# A nanobody against bacterial acyl carrier protein

A methionine lies on one helix of bacterial acyl carrier protein, its greasy side chain surrounded by glutamates and a few small hydrophobic neighbors. This patch is the site for a designed nanobody.

Target sequence: MTTANVEQKVKNIIADQLGVGEDEIKITSSFIEDLGADSLDIVELVMAMEEEFEVEIPDEEAENIKTVQDAVNYITTHKK

Starting nanobody: QVQLVESGGGLVQAGGSLRLSCAASESISSFYAMGWFRQAPGPEREFVATIRWSSGRTYYRNSVKGRFTISRDNAKNTVYLQMNNMKPEDTAVYYCAALRSYDLGRGLRWDYWGQGTQVTVSS

Modelled complex:
Amino acid sequence: MTTANVEQKVKNIIADQLGVGEDEIKITSSFIEDLGADSLDIVELVMAMEEEFEVEIPDEEAENIKTVQDAVNYITTHKK
Amino acid sequence: QVQLVESGGGLVQAGGSLRLSCAASESISSFYAMGWFRQAPGPEREFVATIRWSSGRTYYRNSVKGRFTISRDNAKNTVYLQMNNMKPEDTAVYYCAALRSYDLGRGLRWDYWGQGTQVTVSS
Repeated sequence: MTTANVEQKVKNIIADQLGVGEDEIKITSSFIEDLGADSLDIVELVMAMEEEFEVEIPDEEAENIKTVQDAVNYITTHKK
Repeated sequence: QVQLVESGGGLVQAGGSLRLSCAASESISSFYAMGWFRQAPGPEREFVATIRWSSGRTYYRNSVKGRFTISRDNAKNTVYLQMNNMKPEDTAVYYCAALRSYDLGRGLRWDYWGQGTQVTVSS
């Protein structure tokens, strides 16, 4: 329900973890293809999101999180 | 000064097992996370497995899931990587690394690294 707050926090995490400017991050951005994330970056993004939002992201769900929109959607539906 | 010392590397036949150890010079509870990385002949060092101190949550590279297990022994200040059903593509120098703290303003940073231990898997 609080998608606007989730989106902004997710963009902040991505900017911090990947070293990109927030203005480079679009809701449609792919972590790997558009933002240059490697496999370690993905693990670190998942760890950061789990910490910041107090959610668990199982491996099978993490495999489905490929874009900024995917992350926001998952967190919005699983955030306490 | 934090030191991480890897041991347990060596030569193993395909299908075999090895257990790597990473001894830390201070309590591993002082770290947010610890992990194993590897460098094969090639362009980049790749993540293998990580474990978070607070939750005990583990993360694995997909190609090692089901074969490798990361664990910790707080009494010995040691993190382990149990490697089963090893394959030639697992051949690499394996590095232990530690992340001191999560910092929202900087994100996750692997602050400390060991010197590495060679693992060779022969066919």

Every structure and verdict here comes from computer prediction, and none from an experiment. Residues are numbered sequentially along each chain, not by an antibody scheme. Mutations are always in the nanobody, and each variant is compared with the parent sequence, the best design up to that point.

At the outset, the target's methionine, M47, meets all three binding loops, CDR1 to CDR3. The nanobody's framework residues F37 and F47 cover the target's L40, with F47 also reaching V43.

## CDR1 and CDR2 beside M47

The first variant combines Y32→F in CDR1 with W53→M in CDR2. Y32 rests on the target's M47, while W53 has no lasting contact. The pair is predicted to be helpful and enters the parent sequence. F32 keeps M47 and also lies against E51, M53 stays clear of the target, and the nanobody's R52 leaves M47. Dropping the hydroxyl may let the ring settle better, but neither mutation can be credited alone.

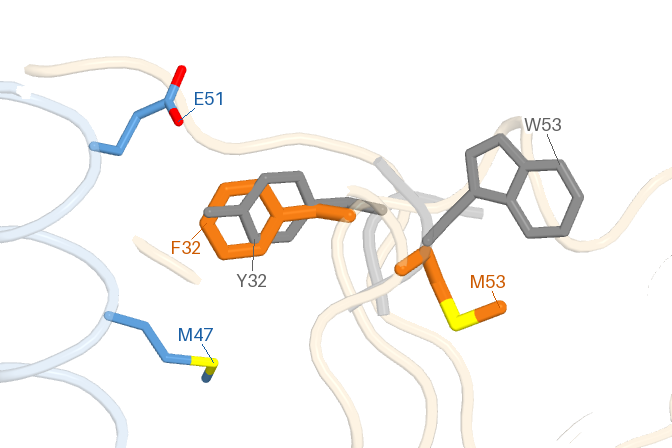
Y32→F and W53→M near the target's M47 and E51, with old side chains gray, new ones orange and target residues blue. The close-ups each come from a single predicted structure, whose polar contacts are dashed; only those that persist from model to model count as bonds in the text.

Next come R52→Y and G107→L. R52 forms a salt bridge with the target's E51, and G107, in CDR3, grazes D16 and Q17. This variant is predicted to bind much worse, with no reliable placement on the target. Lost charge pairing and added bulk could both contribute.

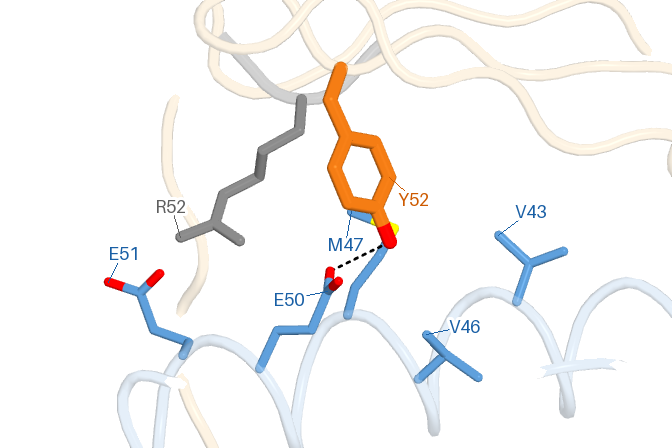
R52→Y beside the target's M47, E50 and E51.

## CDR3 from Q17 to E52

R52→Y, again replacing the partner of the target's E51, now accompanies L108→F. L108 lies against Q17, E44 and M47, and its backbone hydrogen-bonds to Q17. The prediction is for worse binding. The pose is uncertain, and this variant cannot separate the two effects.

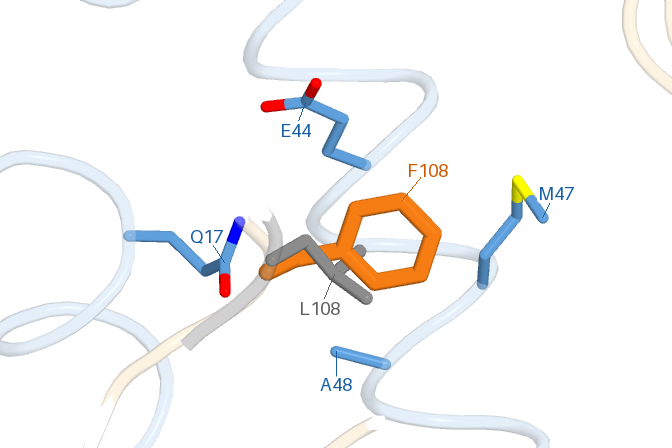
L108→F among the target's Q17, E44, M47 and A48.

F32→Y restores the hydroxyl to the ring on the target's M47 and E51, while L108→E replaces the leucine beside Q17, E44 and M47. Together they are predicted to be very harmful, and no clear pose emerges. A carboxylate next to the target's E44 is a plausible cause, since like charges repel.

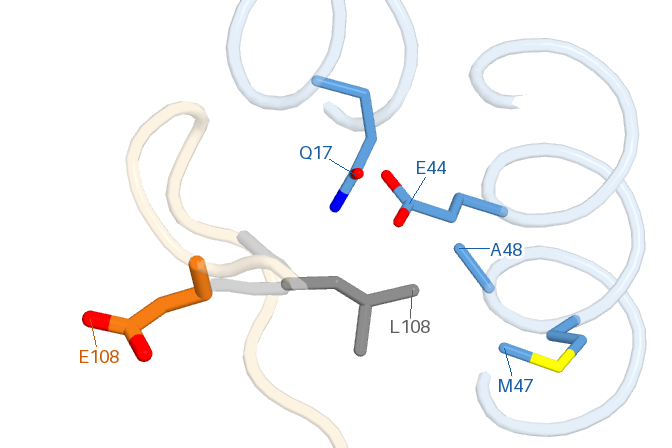
L108→E near the target's E44 and M47.

Y102 covers the target's A48 and E51 and hydrogen-bonds to E52. Y102→L comes with G107→A, at the glycine skimming D16 and Q17. The variant is predicted to bind worse, without a dependable pose. Leucine cannot supply the tyrosine's hydrogen bond, though the added methyl at 107 may also matter.

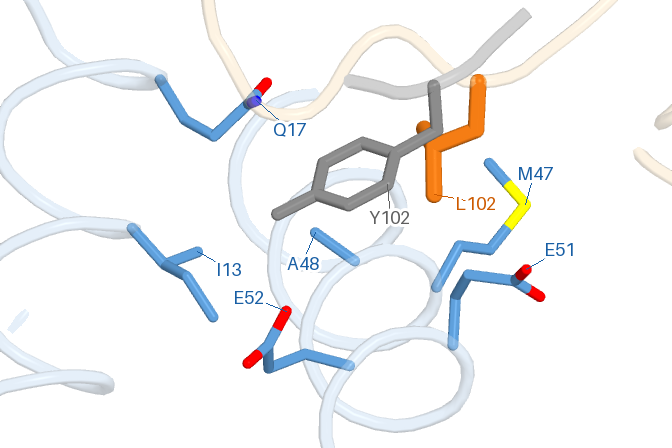
Y102→L near the target's A48, E51 and E52.

L108→I reshapes the side chain against the target's Q17, E44 and M47, and W110→D replaces a hydrogen-bond donor to E44. Predicted binding is far worse, and the complex is poorly defined. Aspartate would face E44 with a like charge, and isoleucine's branching may fit badly.

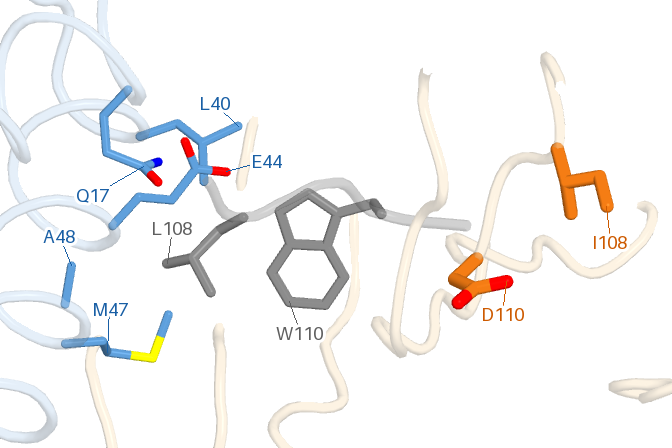
L108→I and W110→D laid onto the parent's pose, near the target's L40, E44 and M47.

F32→W enlarges the ring on the target's M47 and E51, while L108→S shrinks the residue on Q17, E44 and M47. The combination is predicted to be harmful. With no trustworthy pose, crowding at 32 and lost packing at 108 are both only guesses.

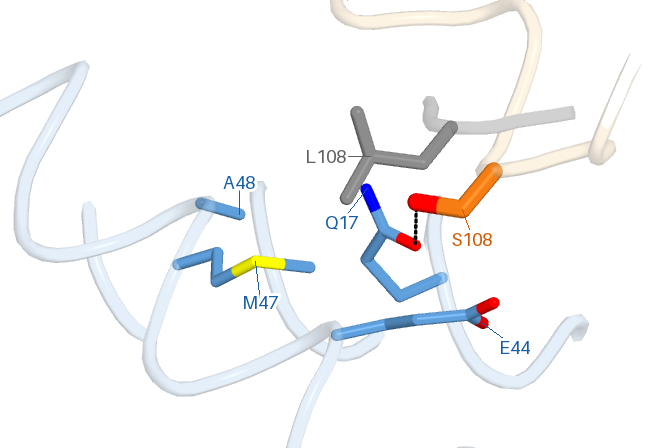
L108→S facing the target's Q17, E44, M47 and A48.

## The acidic flanks of the site

R52→Y now appears alone, at the arginine paired with the target's E51. It is predicted to bind worse, and its placement is uncertain. This mutation is therefore enough for a setback, probably because tyrosine offers no positive charge to the glutamates.

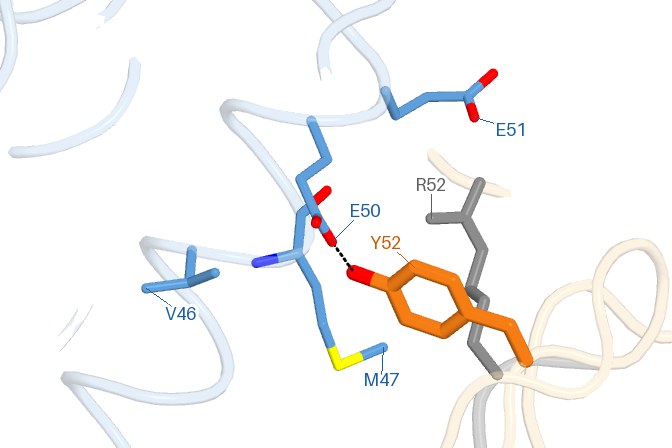
R52→Y near the target's E50 and E51.

Two CDR3 leucines change in L99→S and L104→S. L99 has no persistent partner, whereas L104 leans on the target's N12 and I13. This variant is predicted to bind better and becomes the parent sequence. S99 remains out of contact, and S104 only brushes D16 and E52. Elsewhere, the nanobody's R52 regains M47, its R57 trades a hydrogen bond to I57 for a salt bridge with E56, and L108 loses its packing on Q17. Serine may suit this acidic rim, but the contacts do not clearly explain the gain or assign it to either mutation.

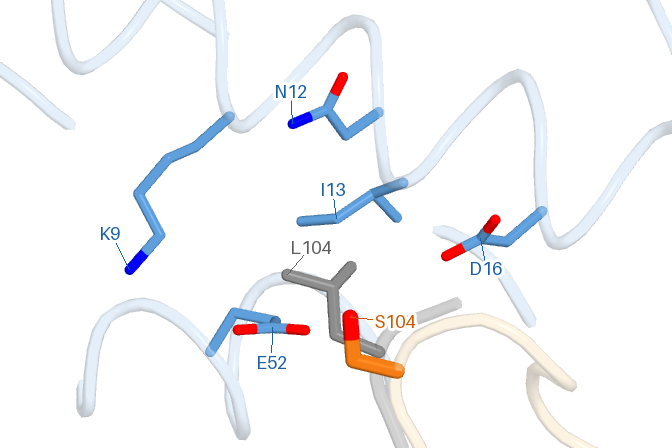
L104→S near the target's N12, I13, D16 and E52.

The nanobody's Y59 touches the target's V43, V46, M47 and D59, and hydrogen-bonds to E50 and the backbone of I57. Y59→F is paired with G105→H, at a glycine whose backbone bonds to D16. The pair is predicted to be harmful. F59 retains only V43 and M47, H105 scarcely reaches D16, and the nanobody's R57 and K65 lose salt bridges to E56 and D59. The missing hydroxyl and the lost backbone bond are both likely costs.

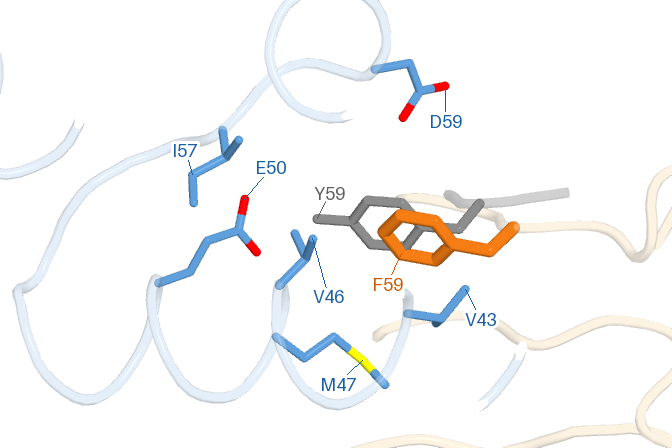
Y59→F near the target's V43, M47, E50 and I57.

R57→Y replaces the arginine bridging the target's E50 and E56, and S104→N lengthens the serine near D16 and E52. Binding is predicted to be much worse, with no settled pose. Losing the salt bridges seems the likelier cause, although asparagine is not tested alone.

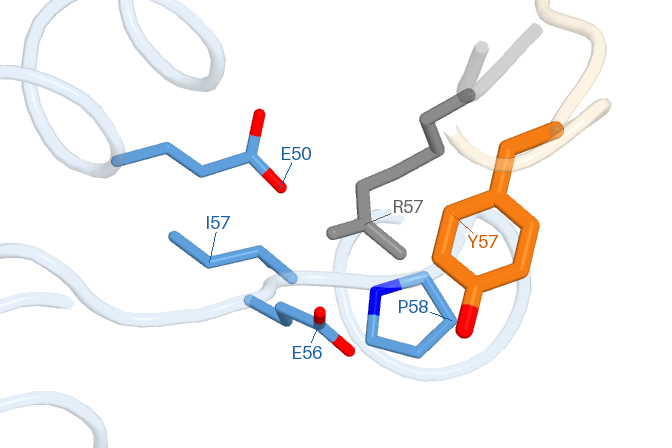
R57→Y beside the target's E50, E56 and I57.

## The loops around M47 and Q17

G107→L and L108→P alter neighbors, one barely meeting the target's D16 and Q17, the other lying on E44 and M47 with a backbone bond to Q17. The variant is predicted to bind far worse and finds no convincing pose. Proline lacks a backbone NH, and both mutations restrict how the loop can bend.

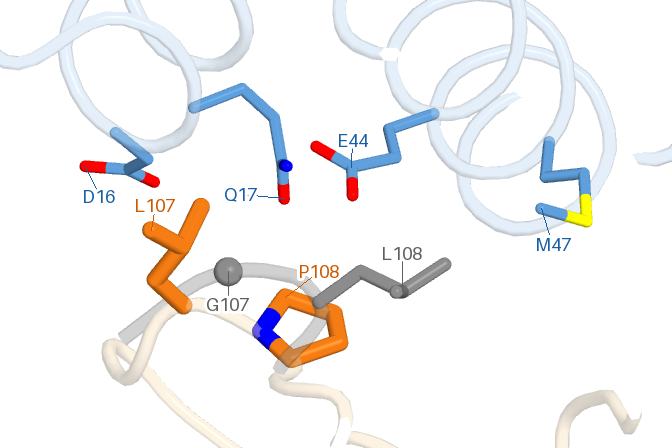
G107→L and L108→P laid onto the parent's pose, near the target's D16, Q17, E44 and M47.

R52 now lies on the target's M47 and pairs with E50 and E51, while W110 bonds to E44. Combining R52→I with W110→Y is predicted to be strongly harmful, leaving the pose unresolved. Isoleucine cannot form salt bridges, and tyrosine may put its donor in the wrong place.

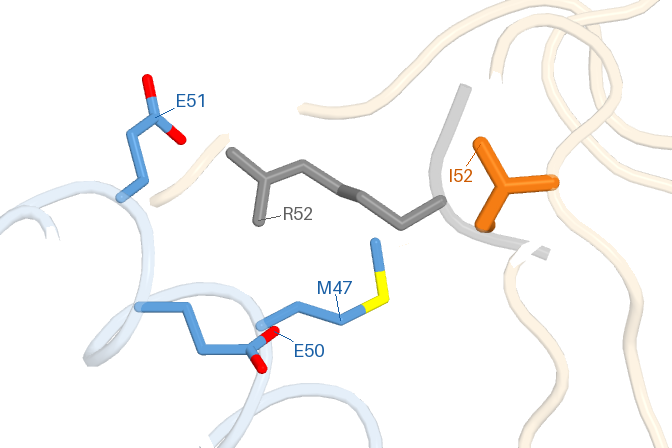
R52→I near the target's M47, E50 and E51.

F32→P replaces the ring on the target's M47 and E51, and Y59→D the ring spanning V43, V46 and M47 and bonding to E50. The prediction is much worse binding, with no credible pose. Both sides of the methionine presumably lose cover, and the new aspartate faces an acidic surface.

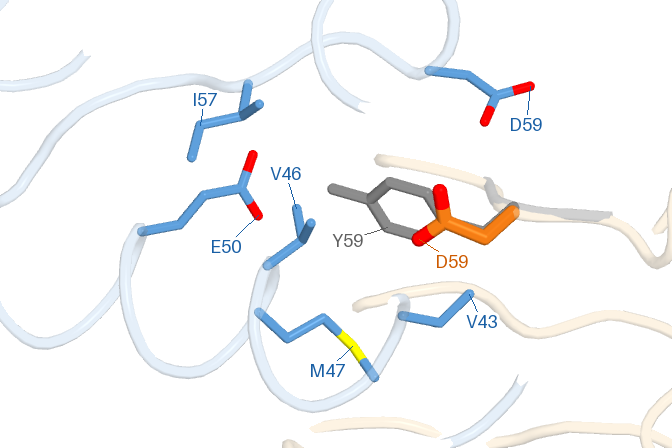
Y59→D laid onto the parent's pose, near the target's V43, M47, E50 and D59.

G107→L by itself changes the glycine just touching the target's D16 and Q17. It is predicted to be very harmful. L107 does pack against Q17, but the nanobody's R57 shifts from E56 toward I57 and D59, and its Y59 leaves V46. These contacts hardly explain so large a loss. The loop may need glycine's flexibility or small size, which would fit the other variants at 107.

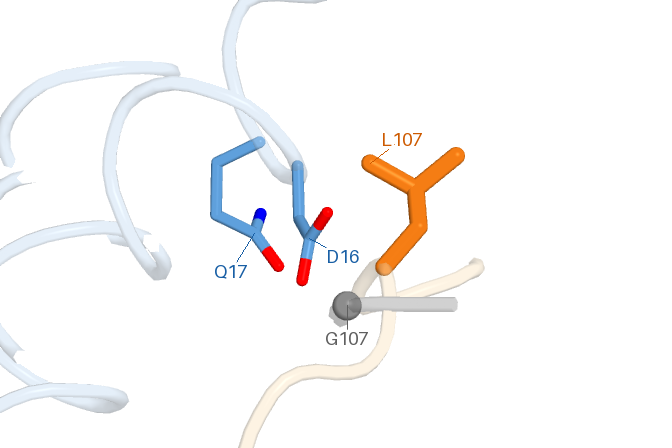
G107→L beside the target's D16 and Q17.

L108→F also appears alone, at the leucine resting on the target's E44 and M47 and backbone-bonded to Q17. This variant is predicted to bind better, and it becomes the parent sequence. F108 keeps those interactions and adds packing on Q17 and A48, so the larger ring probably fills the space more completely. The nanobody's G105 gains a backbone bond to E52, its R57 moves from E56 to I57 and D59, and its A33 leaves M47. The earlier setback with R52→Y evidently masked a useful mutation, though the parent also differed then.

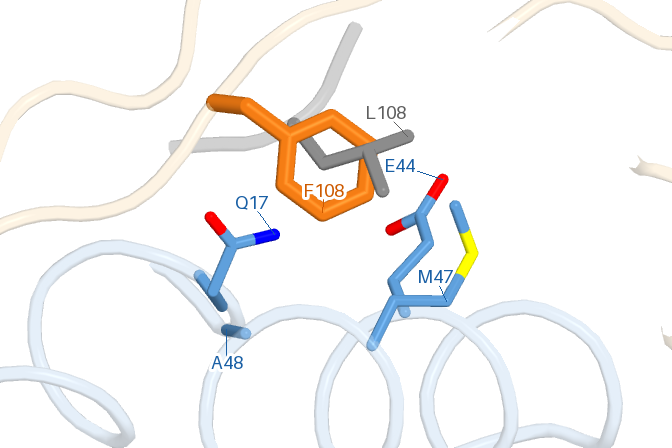
L108→F among the target's Q17, E44, M47 and A48.

## Side chains along the methionine's helix

R52→Y and Y59→G both affect residues on the target's M47. R52 also pairs with E50 and E51, while Y59 covers V43 and bonds to E50. Far worse binding is predicted, without a reliable pose. The likely cost is losing charge pairing and ring packing together.

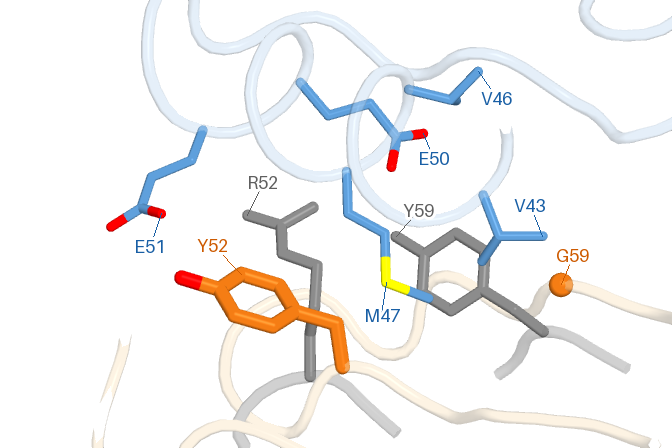
R52→Y and Y59→G near the target's V43, M47, E50 and E51.

F32→Y modifies the ring on the target's M47 and E51, and F108→G removes the one against Q17, E44, M47 and A48. The pair is predicted to be severely harmful, and the pose is indeterminate. An emptied space at 108 is the natural suspect, though the hydroxyl at 32 may contribute.

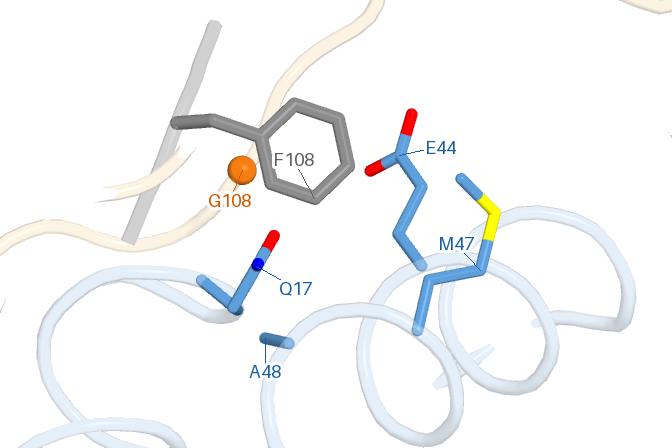
F108→G facing the target's Q17, E44, M47 and A48.

R52→W puts an indole in place of the arginine that lies along the target's M47 and pairs with E50 and E51. It is predicted to bind much worse. W52 still touches M47 and E51, but the salt bridges disappear, as do those from the nanobody's R57 to D59 and R106 to D16. Its K65 gains one to E63. As tyrosine and isoleucine also suggest, packing here apparently cannot replace charge.

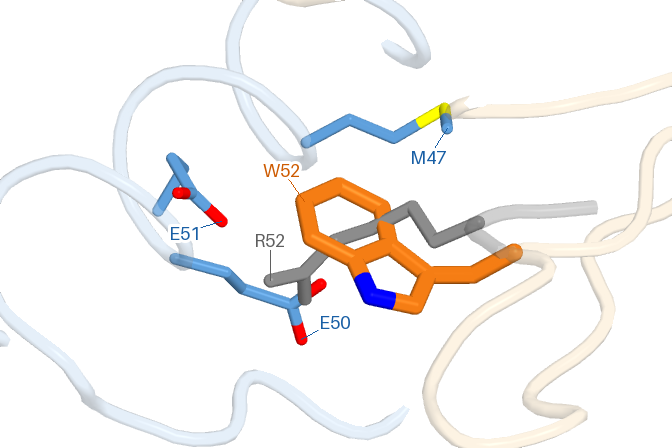
R52→W beside the target's M47, E50 and E51.

## What the target wants

The best design carries Y32→F, W53→M, L99→S, L104→S and L108→F. It is predicted to bind far better than the starting nanobody, with moderate confidence in the modelled interface.

Final nanobody: QVQLVESGGGLVQAGGSLRLSCAASESISSFFAMGWFRQAPGPEREFVATIRMSSGRTYYRNSVKGRFTISRDNAKNTVYLQMNNMKPEDTAVYYCAASRSYDSGRGFRWDYWGQGTQVTVSS

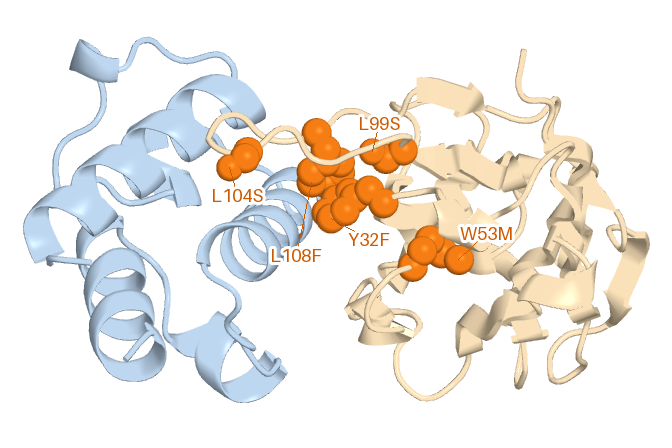
The final complex, with the target pale blue, the nanobody pale orange and side chains that differ from the start as orange spheres.

The predictions favor aromatic rings around the target's M47, supplied by the nanobody's F32, Y59 and F108, with the single-mutation evidence supporting phenylalanine over leucine at 108. The framework phenylalanines covering the target's L40 and V43 remain untested.

Around this center, the target's acids appear to want positive charges and hydrogen-bond donors. The nanobody's R52 is the clearest case, pairing with E50 and E51, while its R57 reaches E50 and D59. Its Y59, Y102 and W110 bond to E50, E52 and E44, respectively, although each is changed only alongside another mutation.

In CDR3, the predictions favor keeping glycine at 107 and the backbone bond from 108 to the target's Q17, and they favor serines at 99 and 104 as a pair. They argue against uncharged replacements for the CDR2 arginines and bulk at 107 and, less directly, against acidic side chains facing the target or small ones in place of the central rings.